The target is an SH3 domain-containing protein from Actinomycetes.

Target sequence: MSADEVVAAADHEIPDRRPIQVGPGDVVEVGERDTTWPAFVFVTTPSGSGWVPERQLSDDRPRATVLRHYDTQELPVSAGEALTVTADDPESGWSWCVNAAGRAGWVPHSALRRRATT

Starting minibinder sequence: SKPPSQMTSSELLEALEEAAREGVSFAAIRPLLLAIAERLAAGIFSSQGWVAVKKALAELVKDPEKREALESGAIKTYEQLAELVRELARSQ

The two are predicted to dock like this:
Amino acid sequence: MSADEVVAAADHEIPDRRPIQVGPGDVVEVGERDTTWPAFVFVTTPSGSGWVPERQLSDDRPRATVLRHYDTQELPVSAGEALTVTADDPESGWSWCVNAAGRAGWVPHSALRRRATT
Amino acid sequence: SKPPSQMTSSELLEALEEAAREGVSFAAIRPLLLAIAERLAAGIFSSQGWVAVKKALAELVKDPEKREALESGAIKTYEQLAELVRELARSQ
């Protein structure tokens, strides 16, 4: 997917939460699966915790090795806000978006709408 | 049937949402509220789970000031929500 302009179709409210970043070779403790977002499992690291797509991890449990980089940062958005999508993850159902202020993070597809073209 | 200490965050949320639909008292669900607060303090709920907990609590809360706090966006963090849930668990 190339960079596209989209509009927030709904609010995406997030708690103030420190994101974590995990990279290949990191060992993480794996917890429960999210039933709303079944691609995600809860991981705990020495630097914090967050929800990471399971495909980013080896199959080992209760500890897994991270296979690919992942940043858990989410981007809060308000309905009607214009955003640029710079990466898409169709399996997880989230897109990495950048707002007008230059802040970036994951936004769920359910909160996004493609910009109409005439 | 499963005690709240053995439930996942998703099961706890479902139970809270059912309690909200039934209009049960906070005293009746004190173990559920305490388990939810523990999970919130640990950051285990997803962002959408965190929002859903706020919505379900707003349906249960009788105090209009607490309801407005839950609905207005004044609560910003997992810890703030966990503290409110602990307060509700202590109340009648």

All structures and outcomes here were computed, not measured in experiments.

## Mutant 1: A42R

Ala42, in the binder's second helix, only grazed the target's Phe42 and Ser49. Relative to the starting design, A42R strengthened the predicted association, and the mutant became the current lead. Arginine made the same marginal contacts, so they did not explain the gain.

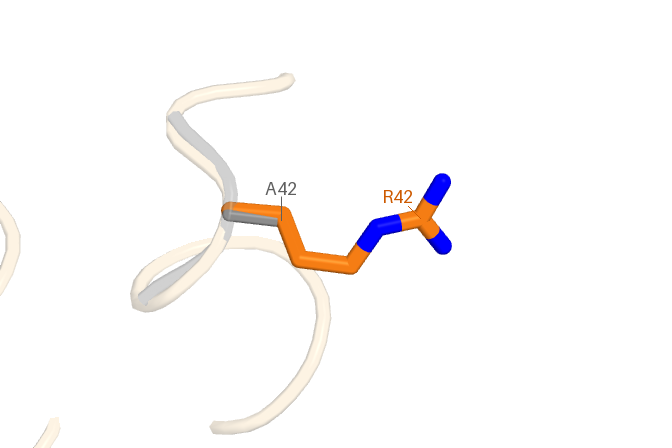
A42R, with no target residue near enough to draw; close-ups show old side chains in gray, new ones in orange and target residues in blue. Dashes in these pictures mark polar contacts in a single prediction; only those that persist from model to model count as bonds in the text.

## Mutant 2: S47R

Ser47, in binder helix 3, rested against the target's Ile14 and hydrogen-bonded to its Glu74. The S47R mutant lost a great deal of predicted affinity. It could not be placed reliably on the target, perhaps because arginine was too long for a site that accommodated serine.

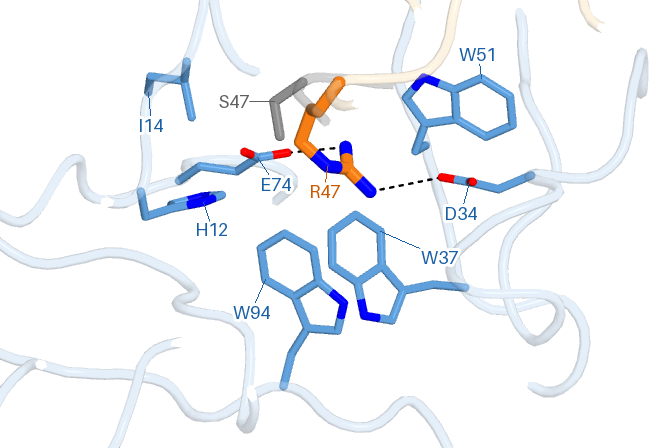
S47R among target residues including Ile14, Trp37, Trp51 and Glu74.

## Mutant 3: F45V

Phe45, in the binder loop between helices 2 and 3, made a backbone hydrogen bond to the target's Trp51. Against the current lead, F45V was predicted to bind more weakly. The bond disappeared, and valine only brushed the target's Arg17 and Trp51. The aromatic side chain may have helped hold the loop in shape.

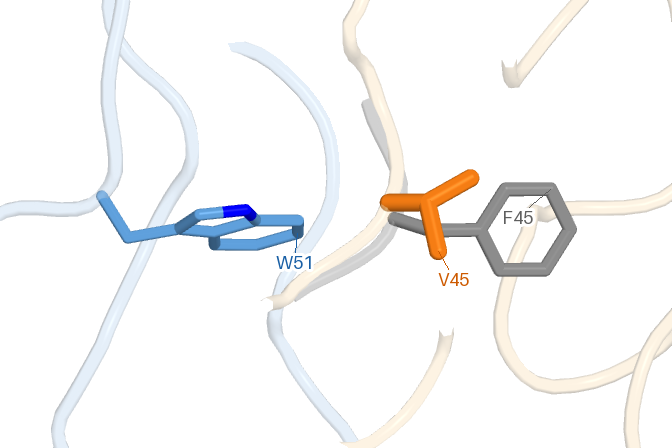
F45V beside the target's Trp51.

## Mutant 4: R39V+K76R

Arg39, in binder helix 2, scarcely reached the target's Glu32, while the binder's loop residue Lys76 shared a backbone-to-backbone hydrogen bond with target Asp16. R39V+K76R was expected to bind about as well as the current lead and was not kept. Val39 had no lasting contact, Arg76 preserved the bond, and binder Ser46 settled against target Trp51. A bond between backbones can plausibly survive a change of side chain.

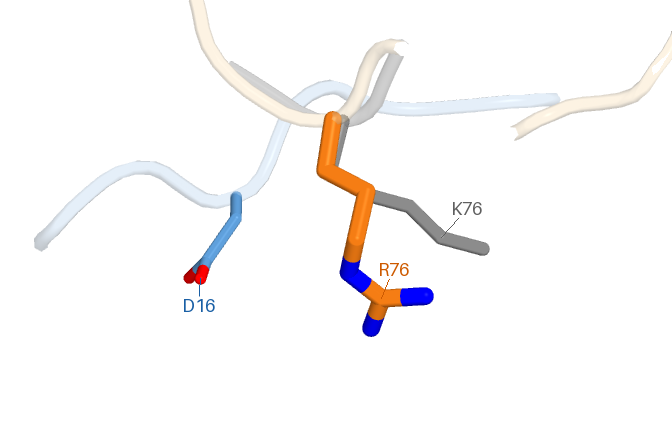
K76R beside the target's Asp16.

## Mutant 5: S10N+F45M

Ser10, in binder helix 1, lay against the target's Thr35 and hydrogen-bonded to its backbone and side chain; Phe45 bonded to target Trp51. The computed effect of S10N+F45M on binding was strongly unfavorable. Asn10 still touched Thr35 but bonded to neighboring Thr36 instead, and binder residues 44 and 45 lost their backbone bonds to Trp51. Either mutation, or both, could have been responsible.

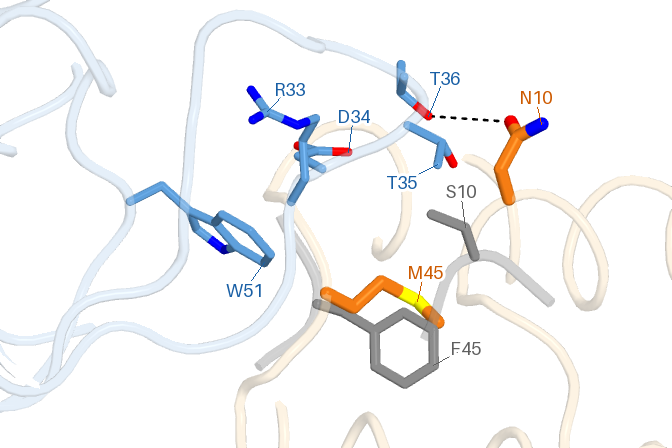
S10N+F45M with target residues including Thr35, Thr36 and Trp51.

## Mutant 6: S9M+I44H

Ser9, in binder helix 1, hydrogen-bonded to the target's Glu32. Ile44, in the binder loop, leaned on target Glu32 and Phe42 and made a backbone bond to Trp51. After S9M+I44H, the binder was predicted to bind much as before, and the current lead stayed. Those hydrogen bonds vanished, but Met9 met Trp51 and His44 remained against Phe42, so new packing may have offset the losses.

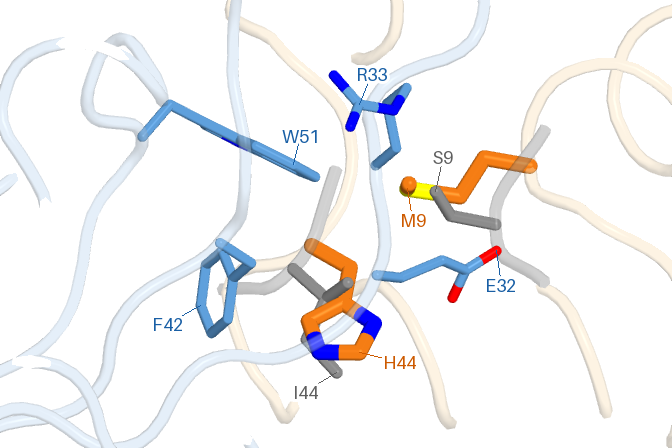
S9M+I44H with the target's Glu32, Arg33, Phe42 and Trp51.

## Mutant 7: K54H

Lys54, in binder helix 3, formed a salt bridge with the target's Glu13. Relative to the current lead, K54H greatly weakened the modelled association. His54 made no persistent contact, and binder Trp50 also came away from Glu13. Histidine is shorter than lysine and mostly uncharged at neutral pH, so it probably lacked both the reach and the charge to pair with the glutamate.

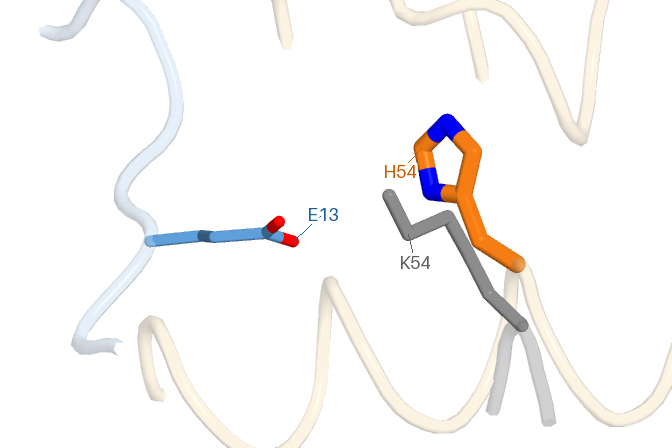
K54H beside the target's Glu13.

## Mutant 8: S10Q

S10Q changed only the binder's Ser10, which bonded to both the backbone and side chain of target Thr35. This mutant lost predicted affinity. Glutamine kept the packing and the side-chain bond, but not the bond to the target backbone. Polarity alone was apparently not enough, and serine's short reach may have suited this target loop better.

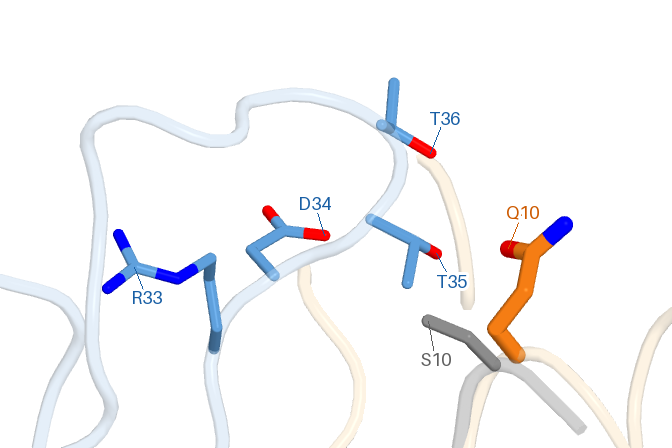
S10Q with the target's Arg33, Asp34, Thr35 and Thr36.

## Mutant 9: K76R+Y78E

Tyr78, in binder helix 5, lay against the target's Pro15 and Arg17 and hydrogen-bonded to the latter, while Lys76 held the backbone of target Asp16. Compared with the current lead, K76R+Y78E was the weaker binder in the prediction.

Arg76 kept its bond, and Glu78 touched Pro15 and formed a salt bridge with Arg17. The binder's backbone bond to Arg17 moved from Gly43 to Phe45, Gln48 lost its bond to target Trp37, and Trp50 left target Glu13. Since K76R had appeared in a neutral mutant, Y78E was the likelier cause, though it was never tried alone. A new salt bridge need not improve an interface.

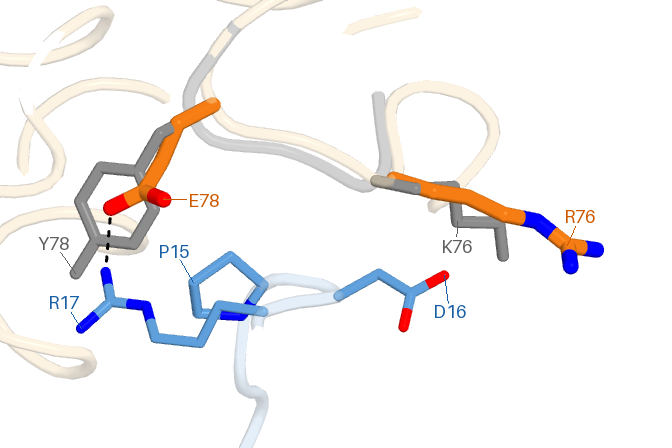
K76R+Y78E with the target's Pro15, Asp16 and Arg17.

## Mutant 10: S10T+V51T

The binder's Ser10 hydrogen-bonded to target Thr35, and Val51, in binder helix 3, sat against target Glu13. S10T+V51T was expected to bind less tightly than the current lead. Thr10 touched Thr35 without bonding to it, and Thr51 hardly reached Glu13. Threonine's extra methyl group may have misaligned the hydroxyl at position 10, but the two effects could not be separated.

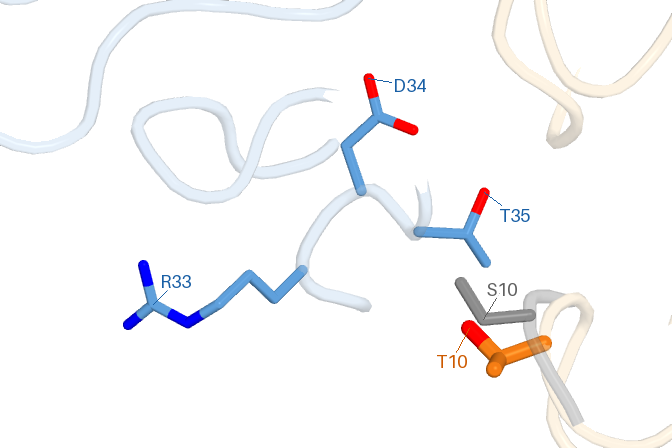
S10T with the target's Arg33, Asp34 and Thr35.

## Mutant 11: W50Y

Trp50, in binder helix 3, spread across the target's Glu13, Ile14 and Pro15. The predicted effect of W50Y on binding was highly unfavorable. Tyrosine retained only the contact with Pro15, suggesting that its smaller ring could not cover this loop as tryptophan's broad indole did.

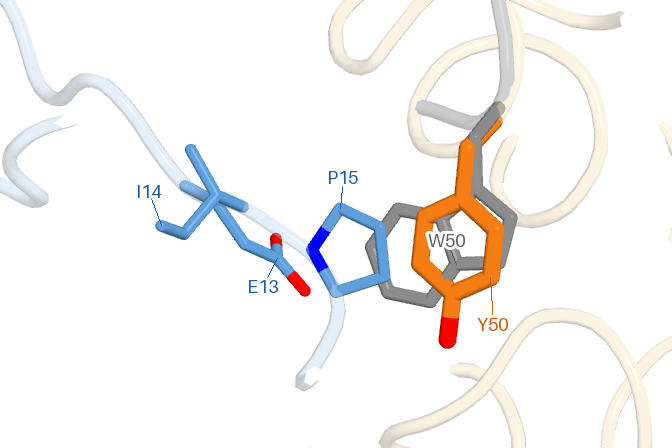
W50Y with the target's Glu13, Ile14 and Pro15.

## Mutant 12: S46T

Ser46, in the binder loop just before helix 3, made only glancing contact with the target's Asp34 and Trp51. After S46T, the binder was predicted to bind more tightly, and this became the current lead, with A42R retained. Thr46 nestled against both residues, and binder Thr8 gained contact with target Glu32. The added methyl group probably filled space that serine had left empty.

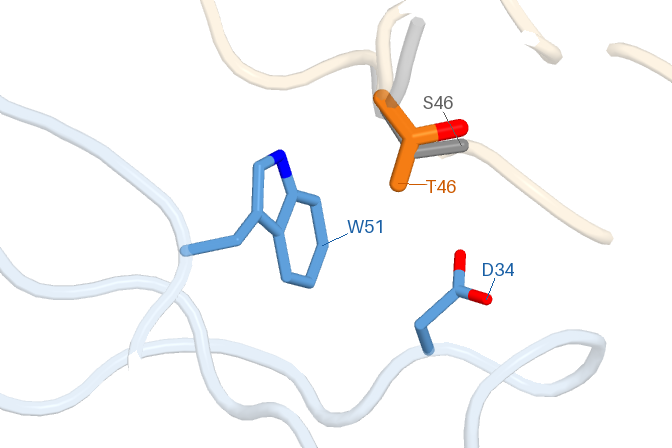
S46T with the target's Asp34 and Trp51.

## Mutant 13: F45L

F45L put leucine in place of the binder's Phe45, whose backbone bonded to target Trp51. Relative to the current lead, it weakened the predicted association. Leu45 kept that bond, but neighboring Ile44 lost its own to Trp51. As with valine, a nonaromatic replacement may have supported the loop's shape less well.

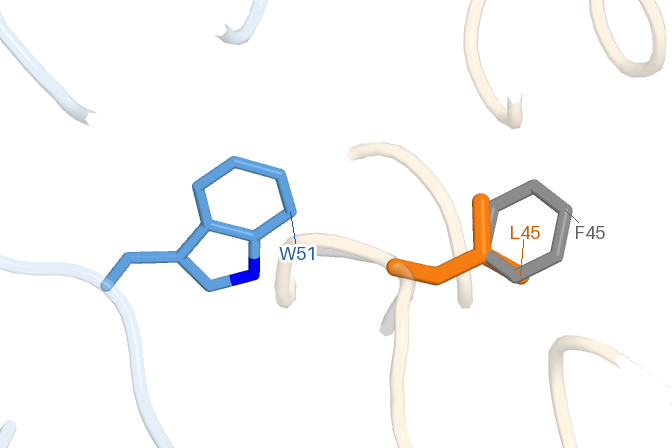
F45L beside the target's Trp51.

## Mutant 14: T46P

The binder's Thr46 sat against the target's Asp34 and Trp51. The T46P mutant suffered a large drop in predicted affinity. No trustworthy bound arrangement emerged, leaving its contacts unknown. Proline restricts the backbone and removes an amide hydrogen, so it may have distorted the loop.

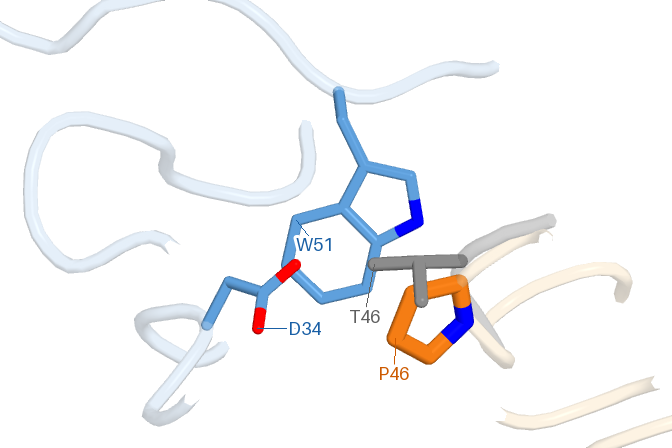
T46P with the target's Asp34 and Trp51.

## Mutant 15: I44G

The binder's Ile44 covered Glu32 and Phe42 on the target's strands and made a backbone bond to its Trp51. Set against the current lead, I44G bound more weakly in the model. Glycine kept the bond but gave up the packing. Elsewhere, binder Arg42 gained a backbone bond to target Ser49, and Gln48 lost its bond to target Trp37. Removing the side chain probably uncovered target surface and loosened the loop.

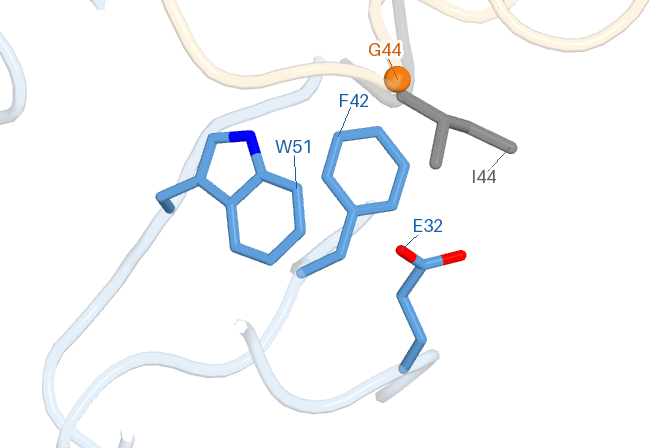
I44G with the target's Glu32, Phe42 and Trp51.

## Mutant 16: S10Y+T77Y

The binder's Ser10 touched and hydrogen-bonded to target Thr35, while its loop residue Thr77 just skimmed target Asp16. S10Y+T77Y was expected to bind far less tightly than the current lead. Its placement on the target was uncertain. Crowding at position 10 would fit the earlier mutants, but T77Y could also have contributed.

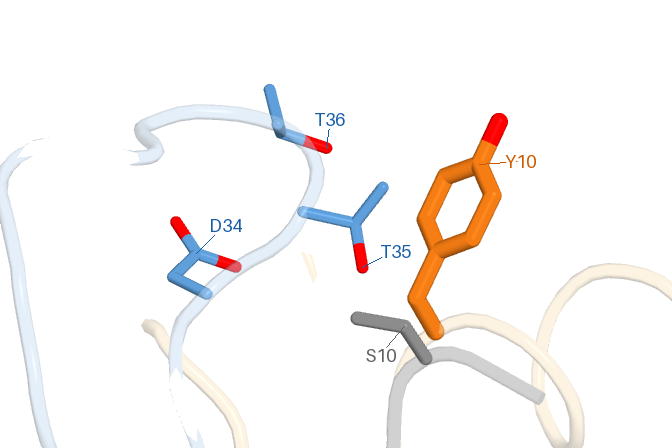
S10Y with the target's Asp34, Thr35 and Thr36.

## Mutant 17: F45K+W50M

In the current lead, Phe45 bonded to target Trp51, and Trp50 rested on target Glu13 and Pro15. The computed verdict on F45K+W50M was strongly unfavorable. There was no dependable model of the complex to inspect. Other replacements at each position had already fared poorly alone, so losing either aromatic side chain may have mattered.

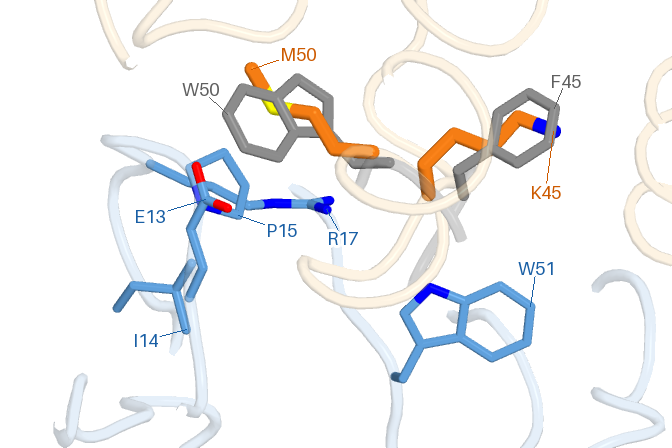
F45K+W50M laid onto the earlier design's pose, with the target's Glu13, Ile14, Pro15, Arg17 and Trp51.

## Mutant 18: S9A

The binder's Ser9 hydrogen-bonded to target Glu32 through both its backbone and its hydroxyl. After S9A, predicted binding was about the same, and the mutation was not carried forward. Alanine kept the backbone bond, and binder Ile44 gained contact with target Trp51. The hydroxyl therefore seemed dispensable.

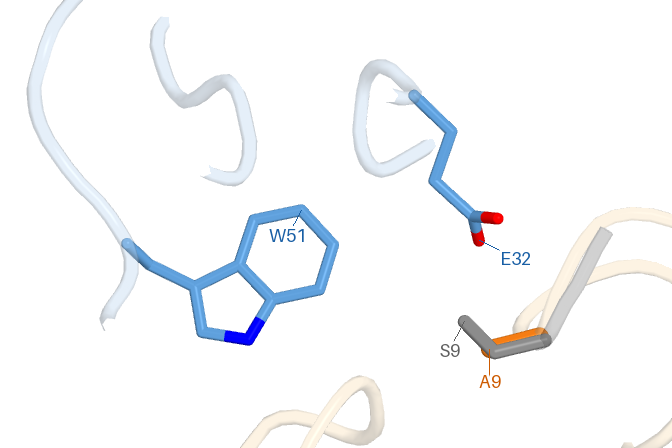
S9A with the target's Glu32 and Trp51.

## Mutant 19: R39K+T46M

In the current lead, Arg39 had no stable contact with the target, and Thr46 lay against target Asp34 and Trp51. R39K+T46M strengthened the predicted association, and both mutations were kept.

Lys39 formed a salt bridge with target Glu32. Met46 kept threonine's contacts and also reached the target's Trp37, Phe40 and Trp94, although binder Ile44 lost its backbone bond to Trp51. Flexible, nonpolar methionine plausibly suited this aromatic cluster, but neither mutation was tried alone, so the credit could not be divided.

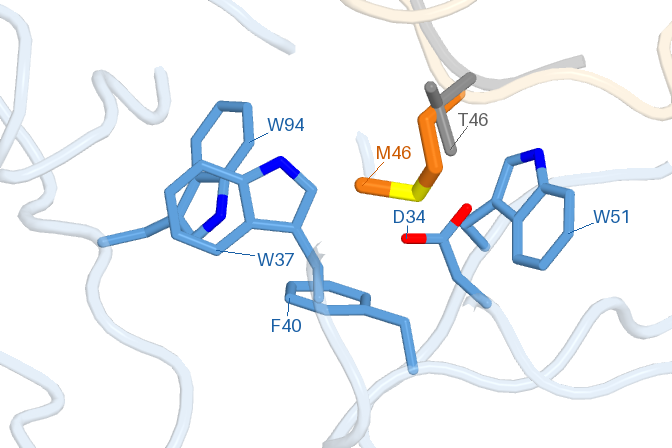
T46M with the target's Asp34, Trp37, Phe40, Trp51 and Trp94.

## What this target wants

The best design overall was mutant 19, which differed from the start by R39K+A42R+S46M. It was predicted to bind far better than the start, with a confidently modelled interface.

Final sequence: SKPPSQMTSSELLEALEEAAREGVSFAAIRPLLLAIAEKLARGIFMSQGWVAVKKALAELVKDPEKREALESGAIKTYEQLAELVRELARSQ

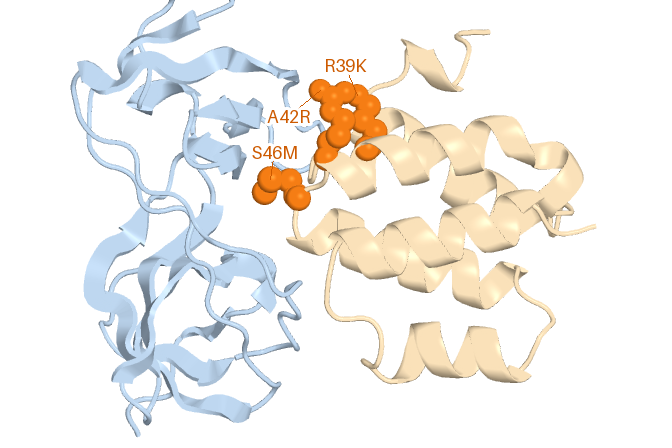
The final complex, with the target in pale blue, the binder in pale orange and side chains that differ from the start as orange spheres.

Around the target's Trp51, the predictions favored a binder loop with a substantial side chain at position 44, phenylalanine at 45 and more nonpolar bulk than serine at 46. The best combination had Met46 among the target's aromatic rings and Lys39 paired with its Glu32. Arg42 was also favored, for no evident reason.

Along the target loop from Glu13 to Arg17, they favored a small, polar Ser47, a broad Trp50, a positively charged Lys54 and probably an aromatic Tyr78. Opposite target Thr35, they preferred the compact hydroxyl of Ser10. Binder positions 9 and 76, which could bond through their backbones, appeared more tolerant.

The predictions argued against enlarging the binder's Ser10, putting arginine at 47, shrinking the aromatics at 45 or 50, giving up the charge at 54, and placing glycine at 44 or proline at 46.